User: The target is a bacterial DUF4411 family protein.

Target sequence: MYLLDANTYIQAKNLHYQMSFCPAYWHWLDEQFQAGQLASISSVYHELTVQNDELTEWVKMRKAHFLPVSSEDIQDQFGSVAEYVSGLEDKKAEHIADFLGNADPWLVATACASGATVVTHEAPVPDNSSKVKIPNVCRAFDVPYITTYELLNTLDAQFVLGRSS

Starting binder: RLIRRFRYAGFELEIEVVAYGEGEDGRRYFIVRIIRFRDRDDDDDEEPDLFLKIYREVETKLSLEEVLEGAVDFVRRLARNLAKKLRRR

Predicted starting complex, target first:
Amino acid sequence: MYLLDANTYIQAKNLHYQMSFCPAYWHWLDEQFQAGQLASISSVYHELTVQNDELTEWVKMRKAHFLPVSSEDIQDQFGSVAEYVSGLEDKKAEHIADFLGNADPWLVATACASGATVVTHEAPVPDNSSKVKIPNVCRAFDVPYITTYELLNTLDAQFVLGRSS
Amino acid sequence: RLIRRFRYAGFELEIEVVAYGEGEDGRRYFIVRIIRFRDRDDDDDEEPDLFLKIYREVETKLSLEEVLEGAVDFVRRLARNLAKKLRRR
């Protein structure tokens, strides 16, 4: 199972798979969700709904795509992620606070509890960076991560021009 | 709802726990954690507060008071770790 971060939805909408020229991508997400291959989490839902744009409308019709994070197992994993991140040397307190206040630690916690792979476009940063990024936290918790492009290849996505009948 | 306000490790901390609703096999609580850090930067003319807000939706059979005490323990650990970083500056 694959769990998408907020930025994969935002970049797809704004850049790579705009709904106006690639509706197939957004239908493909529905198909993969119904097949049990991908989802996201409620924390990501809340981040996406504050944008008040075309993506917000798409997301509101698909609340089922966004899994709850309320179970005790996920809550315990979040606690472990937060303790780890807040204990990191070389990270600035404001960057730690930004990370912990976002959906990202919940995404890592959910993936850790469920054995899922995180989907993110973020690149890892060097260990001496002041920033906290999803790939670096994923590695610390043995959570695999891939990009949207790797997801499309792994799930054999094929977008073709159809003929209307 | 329960609110706990306290100082710990140099921070002013506030925890709010609200009973949101009950499922058939559990309870739901919203926990709003507000951690105010004393972010004093000698290179800055202002003393901005470090604001951290964590929303947790917890499904549990624990009582509201038990959820609050667990949240207090969690926030104390977080505050201790962050306080170490600020004292090294």

All structures and binding outcomes here come from computation, not measurement.

In the binder, E59 on strand 4 pairs backbones with target S70, and F74 on the helix rests against target F78 and A82. Should E59A with F74M bind worse than the starting design?

Expert: Yes, it is predicted to bind worse, so the start remains the parent sequence. A59 keeps the backbone hydrogen bond, but M74 loses target A82. A flexible chain may fill this patch less well than a ring, though neither substitution is tested alone.

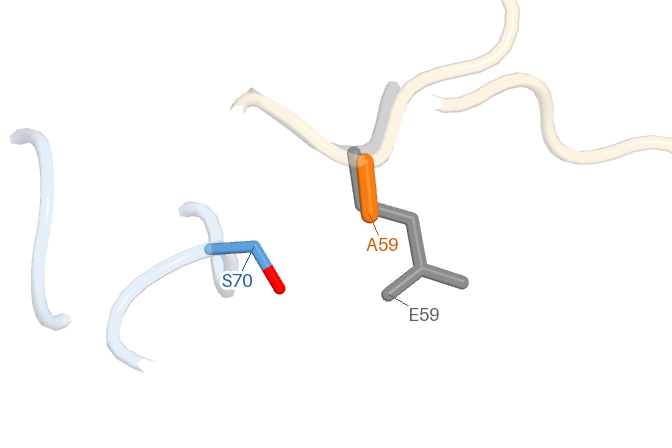
E59A beside target S70, with the old side chain gray, the new one orange and the target blue. The close-ups each come from a single predicted structure, whose polar contacts are dashed; the description keeps to bonds found in a majority of the models.

User: Binder G26, on strand 3, has no steady contact, while helix residue K85 hydrogen-bonds to the target's L88 backbone and touches its I96. Could G26A with K85V weaken the interaction?

Expert: Unlikely; predicted binding stays similar, and the parent stands. V85 meets target E89, A93 and I96, perhaps offsetting the lost hydrogen bond with packing.

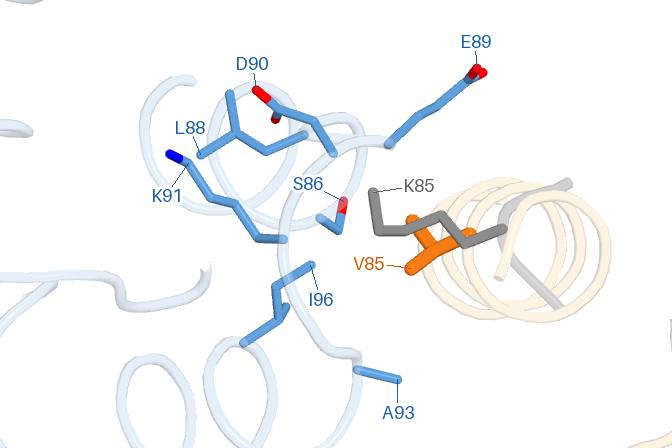
K85V near target L88, E89, A93 and I96.

User: Binder V58 on strand 4 grazes target S70 and Q75, and helix residue L78 contacts target L100. Would V58Y with L78N bind less well?

Expert: Yes, far less well by prediction, so both are dropped. No reliable bound arrangement emerges. A polar asparagine may suit the leucine's greasy site poorly, or the tyrosine may crowd the strand.

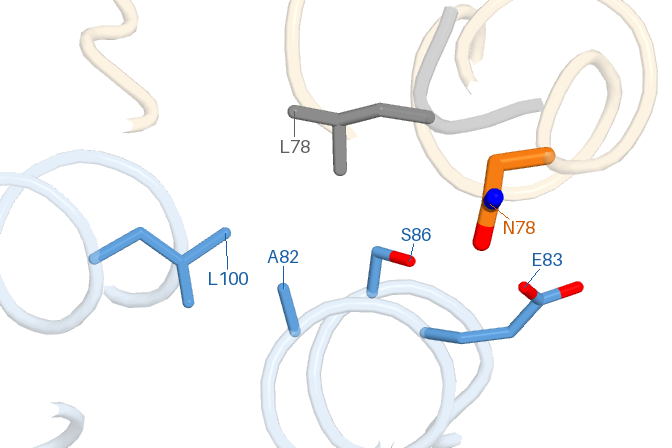
L78N overlaid on the parent's pose, near target A82, E83 and L100.

User: On binder strand 4, L52 sits against target A97 and L100, and Y55 brushes target W106. Which way does binding move with L52V and Y55F?

Expert: Downward in the prediction, so neither stays. F55 still only brushes W106, while V52 loses target L100, probably because valine is too short.

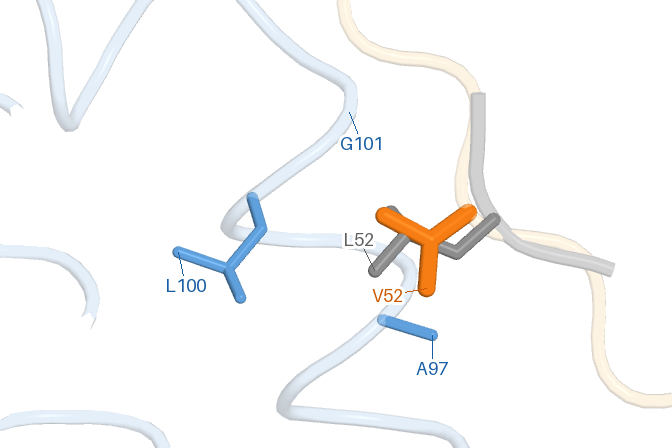
L52V beside target A97, L100 and G101.

User: Binder R56, on strand 4, hydrogen-bonds to target Q75 and leans on W106; K85 contacts the target as before. Give me a call on R56Q with K85V: keep, cut or indifferent?

Expert: Keep; predicted binding improves, and this becomes the parent sequence. Q56 retains both contacts and adds packing against target Q75, while V85 meets target A93 and I96. K85V with G26A is neutral, which hints at a snugger glutamine without proving it.

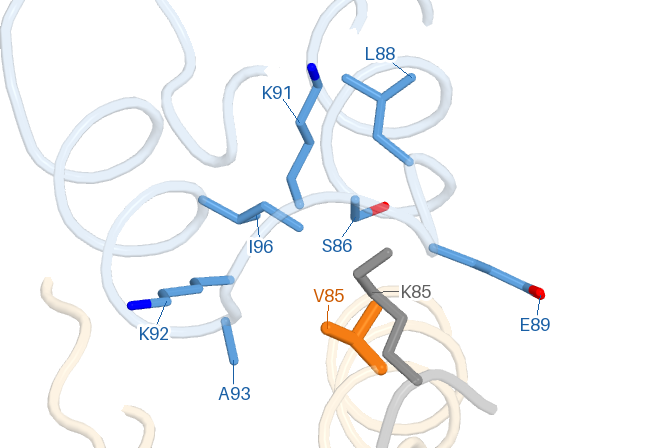
K85V near target L88, A93 and I96.

User: Binder D49 on strand 4 has no lasting contact, and helix residue K84 just reaches target E89. What do D49R and K84R do to the interaction?

Expert: They are predicted to tighten it, and both join the parent. R84 forms a salt bridge with target E89, plausibly helped by arginine's reach. R49 gains no steady contact, though its reversed charge could contribute.

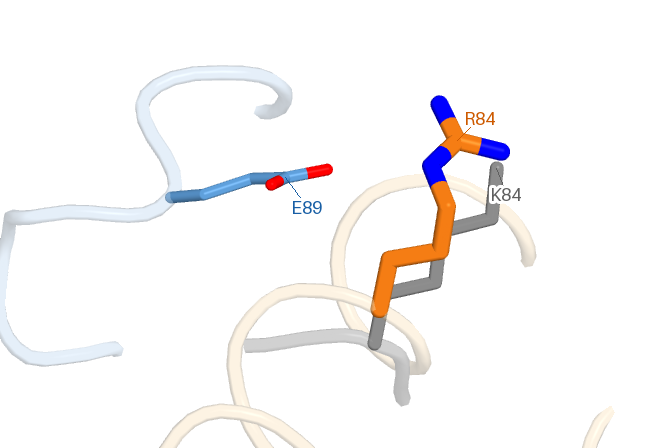
K84R beside target E89.

User: Binder Y55 and V58 touch the target lightly, E59 pairs with target S70, and F74 covers target F78 and A82. Should Y55H, V58H, E59P and F74M together bind worse than the parent?

Expert: Yes, far worse in the model, so they are discarded. Proline has no backbone NH, which likely explains the lost pairing with target S70, and M74 hardly reaches target F78. The histidines make only glancing contacts.

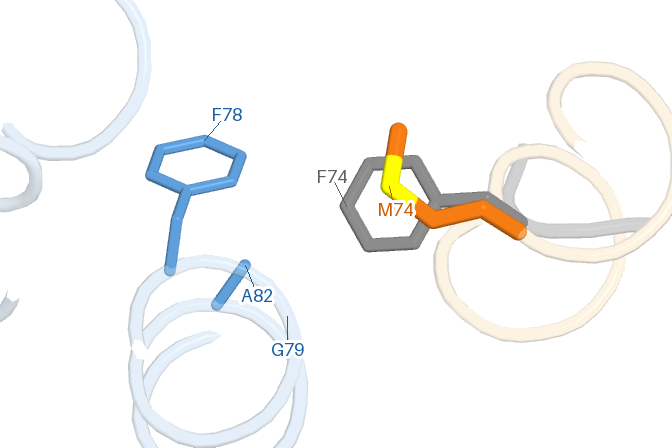
F74M near target F78, G79 and A82.

User: Binder I15 on strand 2 makes no steady contact, and E59 pairs with target S70. Could I15V with E59V weaken binding?

Expert: Yes, predicted binding falls sharply, and the parent stays. V59 keeps the pairing, but binder Q56 loses its hydrogen bond to target Q75, suggesting a subtle shift of the strand.

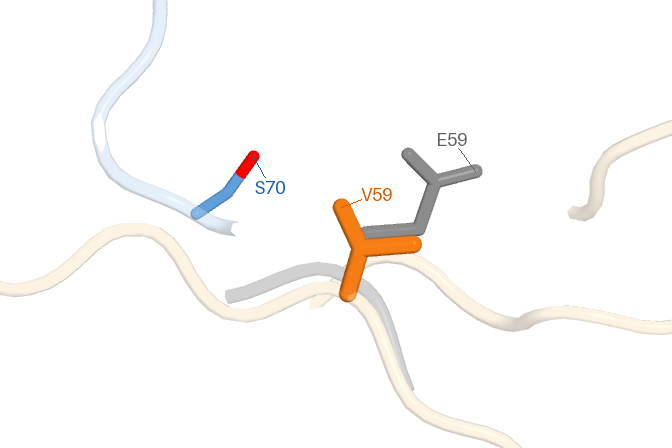
E59V beside target S70.

User: Next to E59, binder T60 skims target E72. Would E59V with T60S bind less well?

Expert: Yes, it is expected to bind far less well and is set aside. The model finds no trustworthy placement, leaving no contacts to explain the drop.

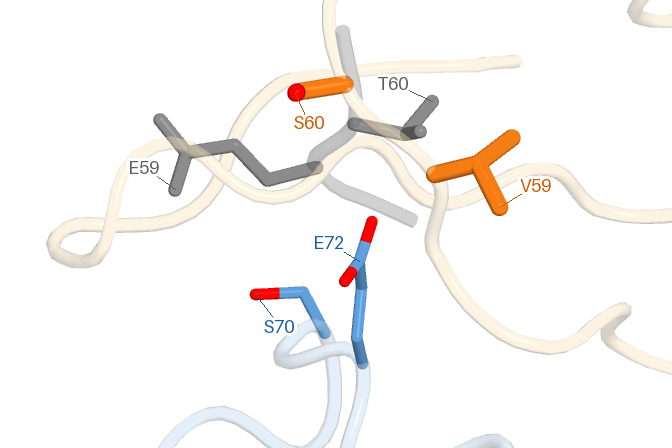
E59V and T60S laid onto the parent's pose, near target S70 and E72.

User: Binder Q56 and E57 hydrogen-bond to target Q75, E59 pairs with target S70, and helix residue L82 contacts target S86 and I96. Which direction does binding take with Q56D, E57S, E59S and L82I?

Expert: Steeply downward in the prediction, so none is kept. The complex is too uncertain to read. Shortening three strand side chains may undermine that edge, but the isoleucine could also matter.

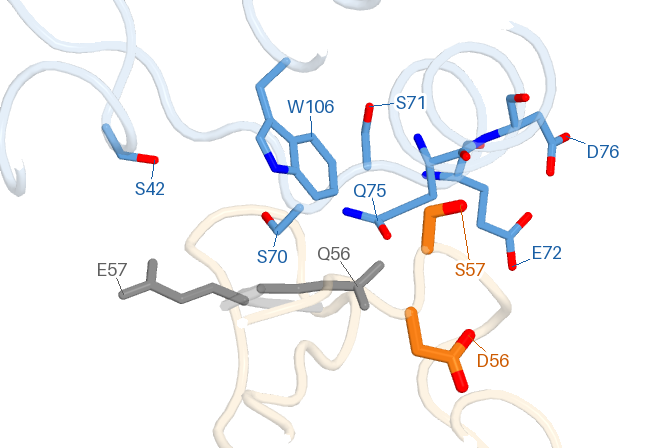
Q56D and E57S overlaid on the parent's pose, near target S42, Q75 and W106.

User: Binder L52 contacts target A97 and L100, Q56 bonds to target Q75, helix residue R77 forms a salt bridge with target E83, and L82 meets target S86 and I96. Keep, cut or indifferent on L52F, Q56R, R77E and L82I?

Expert: Cut; predicted binding worsens greatly, with no dependable docking. E77 would face a like charge at target E83, and F52 may be too bulky, but the causes cannot be separated.

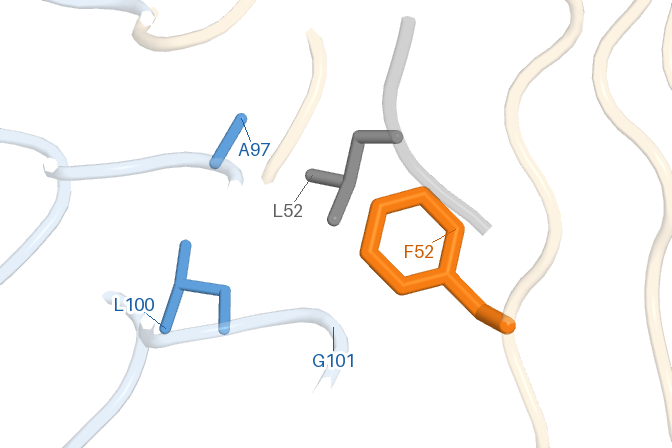
L52F laid onto the parent's pose, near target A97, L100 and G101.

User: Binder V58 grazes target S70 and Q75, and L78 now rests on target A82. Say what V58S with L78H does to the interaction.

Expert: It loosens it greatly in the model, so the parent is unchanged. H78 gains a hydrogen bond to target E83, but binder I54, E57 and E59 lose their holds on target F78, Q75 and S70. The strand apparently shifts, costing more than the new contacts repay.

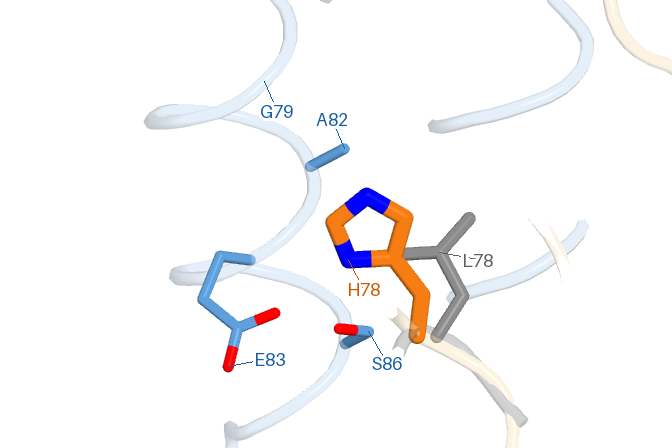
L78H near target A82, E83 and S86.

User: Binder I35 and F37 on strand 3 and R89 at the C-terminus lack steady contacts, and Y55 brushes target W106. Should I35F, F37Y, Y55N and R89Q together bind worse?

Expert: No, they are predicted to bind better, and all enter the parent sequence. Q89 hydrogen-bonds to the backbone of target K91 and A93 and lies against K92, although binder R84 loses its salt bridge. A neutral amide plausibly suits those lysines better than arginine does. The other three gain no contacts but may still contribute.

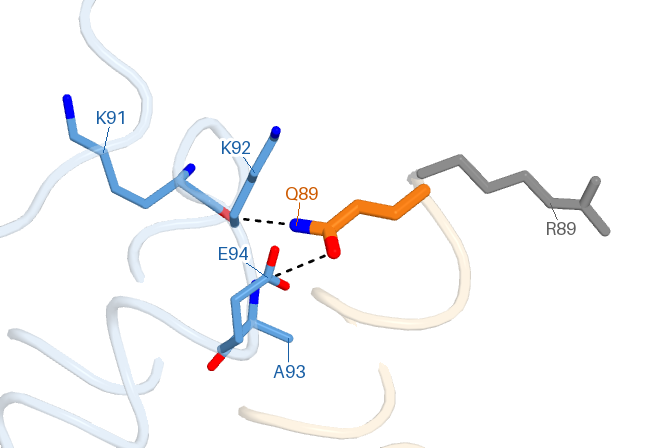
R89Q beside target K91, K92 and A93.

User: Binder R33 on strand 3 has no steady contact, F51 on strand 4 grazes target A97, E59 pairs with target S70, and L82 meets target S86 and I96. Could R33Q, F51S, E59K and L82A weaken binding?

Expert: Yes, severely by prediction, so all are dropped. No convincing complex forms. Alanine may leave a gap against target I96, and losing F51 could unsettle the binder's fold.

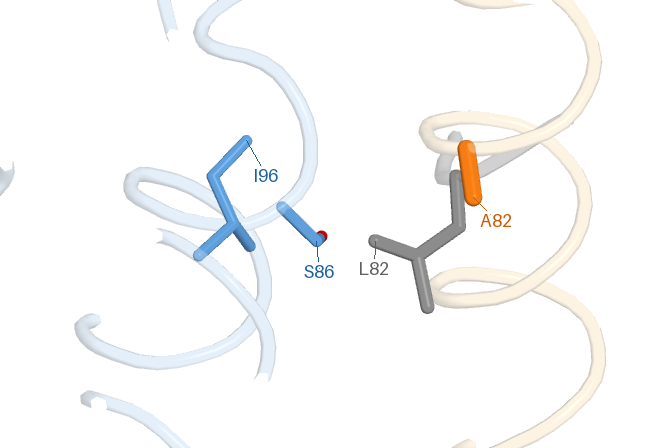
L82A overlaid on the parent's pose, near target S86 and I96.

User: In this parent, E59 still pairs with target S70 and T60 skims target E72. Would E59V with T60S bind less well here?

Expert: Yes, predicted binding is again far weaker, and the pair is dropped. The backbone pairing survives, but binder Q56 and V58 lose contacts with target Q75, and L50 with target A97. The strand may be seated less well.

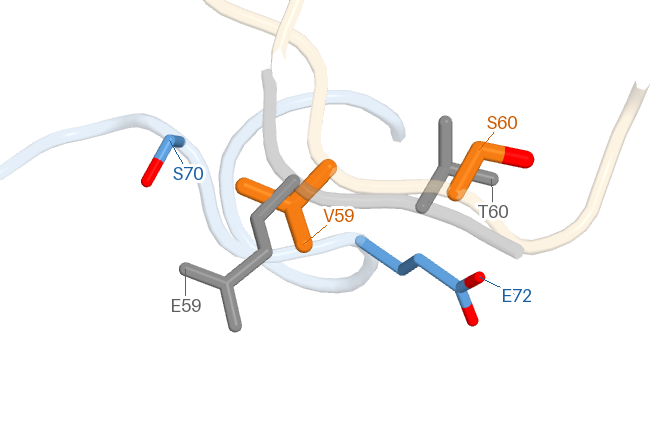
E59V and T60S near target S70 and E72.

User: Binder K53 on strand 4 lightly touches target G101, and E59 pairs with target S70. Which way does binding go with K53R and E59V?

Expert: No directional change is predicted, so the parent stays. R53 remains peripheral, while V59 keeps the pairing and adds packing on target S70. Valine is thus tolerable here, and its earlier losses may depend on the accompanying substitutions.

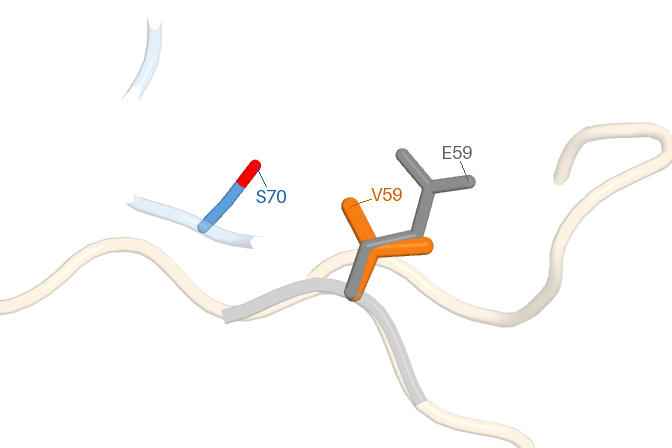
E59V beside target S70.

User: Binder Y8 on strand 1 has no lasting contact, and L78 lies against target A82 and E83. Keep, cut or indifferent on Y8V with L78I?

Expert: Cut; modelled binding worsens greatly. I78 also reaches target S86, but binder L50 loses target A93 and A97, and V58 loses target Q75. Isoleucine's branching or the missing tyrosine may alter how helix and sheet fit together.

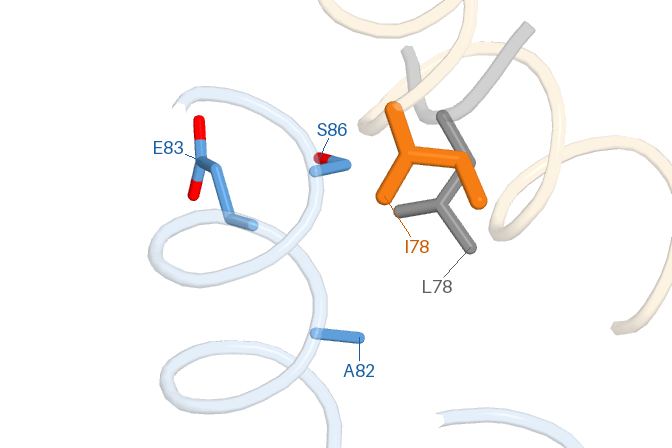
L78I near target A82, E83 and S86.

User: Which design is best overall, and what does this target want?

Expert: The best carries I35F, F37Y, D49R, Y55N, R56Q, K84R, K85V and R89Q. It is predicted to bind far better than the start, with a confidently modelled interface.

Final binder: RLIRRFRYAGFELEIEVVAYGEGEDGRRYFIVRIFRYRDRDDDDDEEPRLFLKINQEVETKLSLEEVLEGAVDFVRRLARNLARVLRRQ

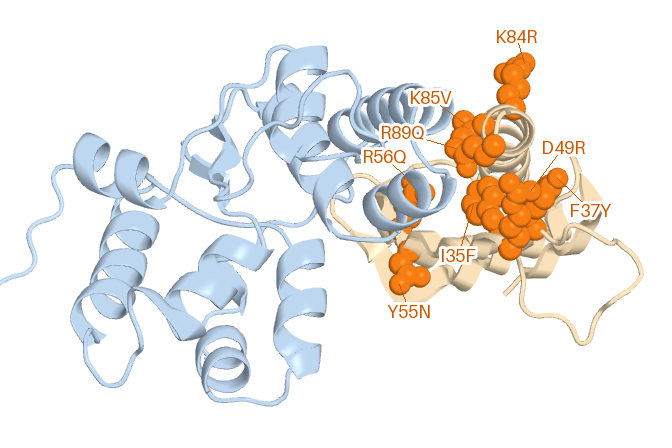
The final complex, with the target pale blue, the binder pale orange and the substituted side chains as orange spheres.

The predictions favor a binder strand and helix that share a hydrophobic face. On the strand, L50, L52 and I54 cover target A93, A97, L100 and F78. On the helix, aromatic F74 meets target F78 and A82, L78 meets A82 and E83, and L82 and V85 meet I96.

Polar contacts frame that face. The favored binder has glutamine at 56 for target Q75, backbone hydrogen bonds from 57 and 59 to target Q75 and S70, and arginines at 77 and 88 for target E83 and E89. Amides at 81 and 89 engage target S86 and the K91 to A93 backbone.

The predictions disfavor variants with proline at 59, methionine at 74, glutamate at 77, serine at 60, or replacements for V58 or the leucines at 52, 78 and 82. Each comes with other substitutions, so these are cautions rather than isolated effects.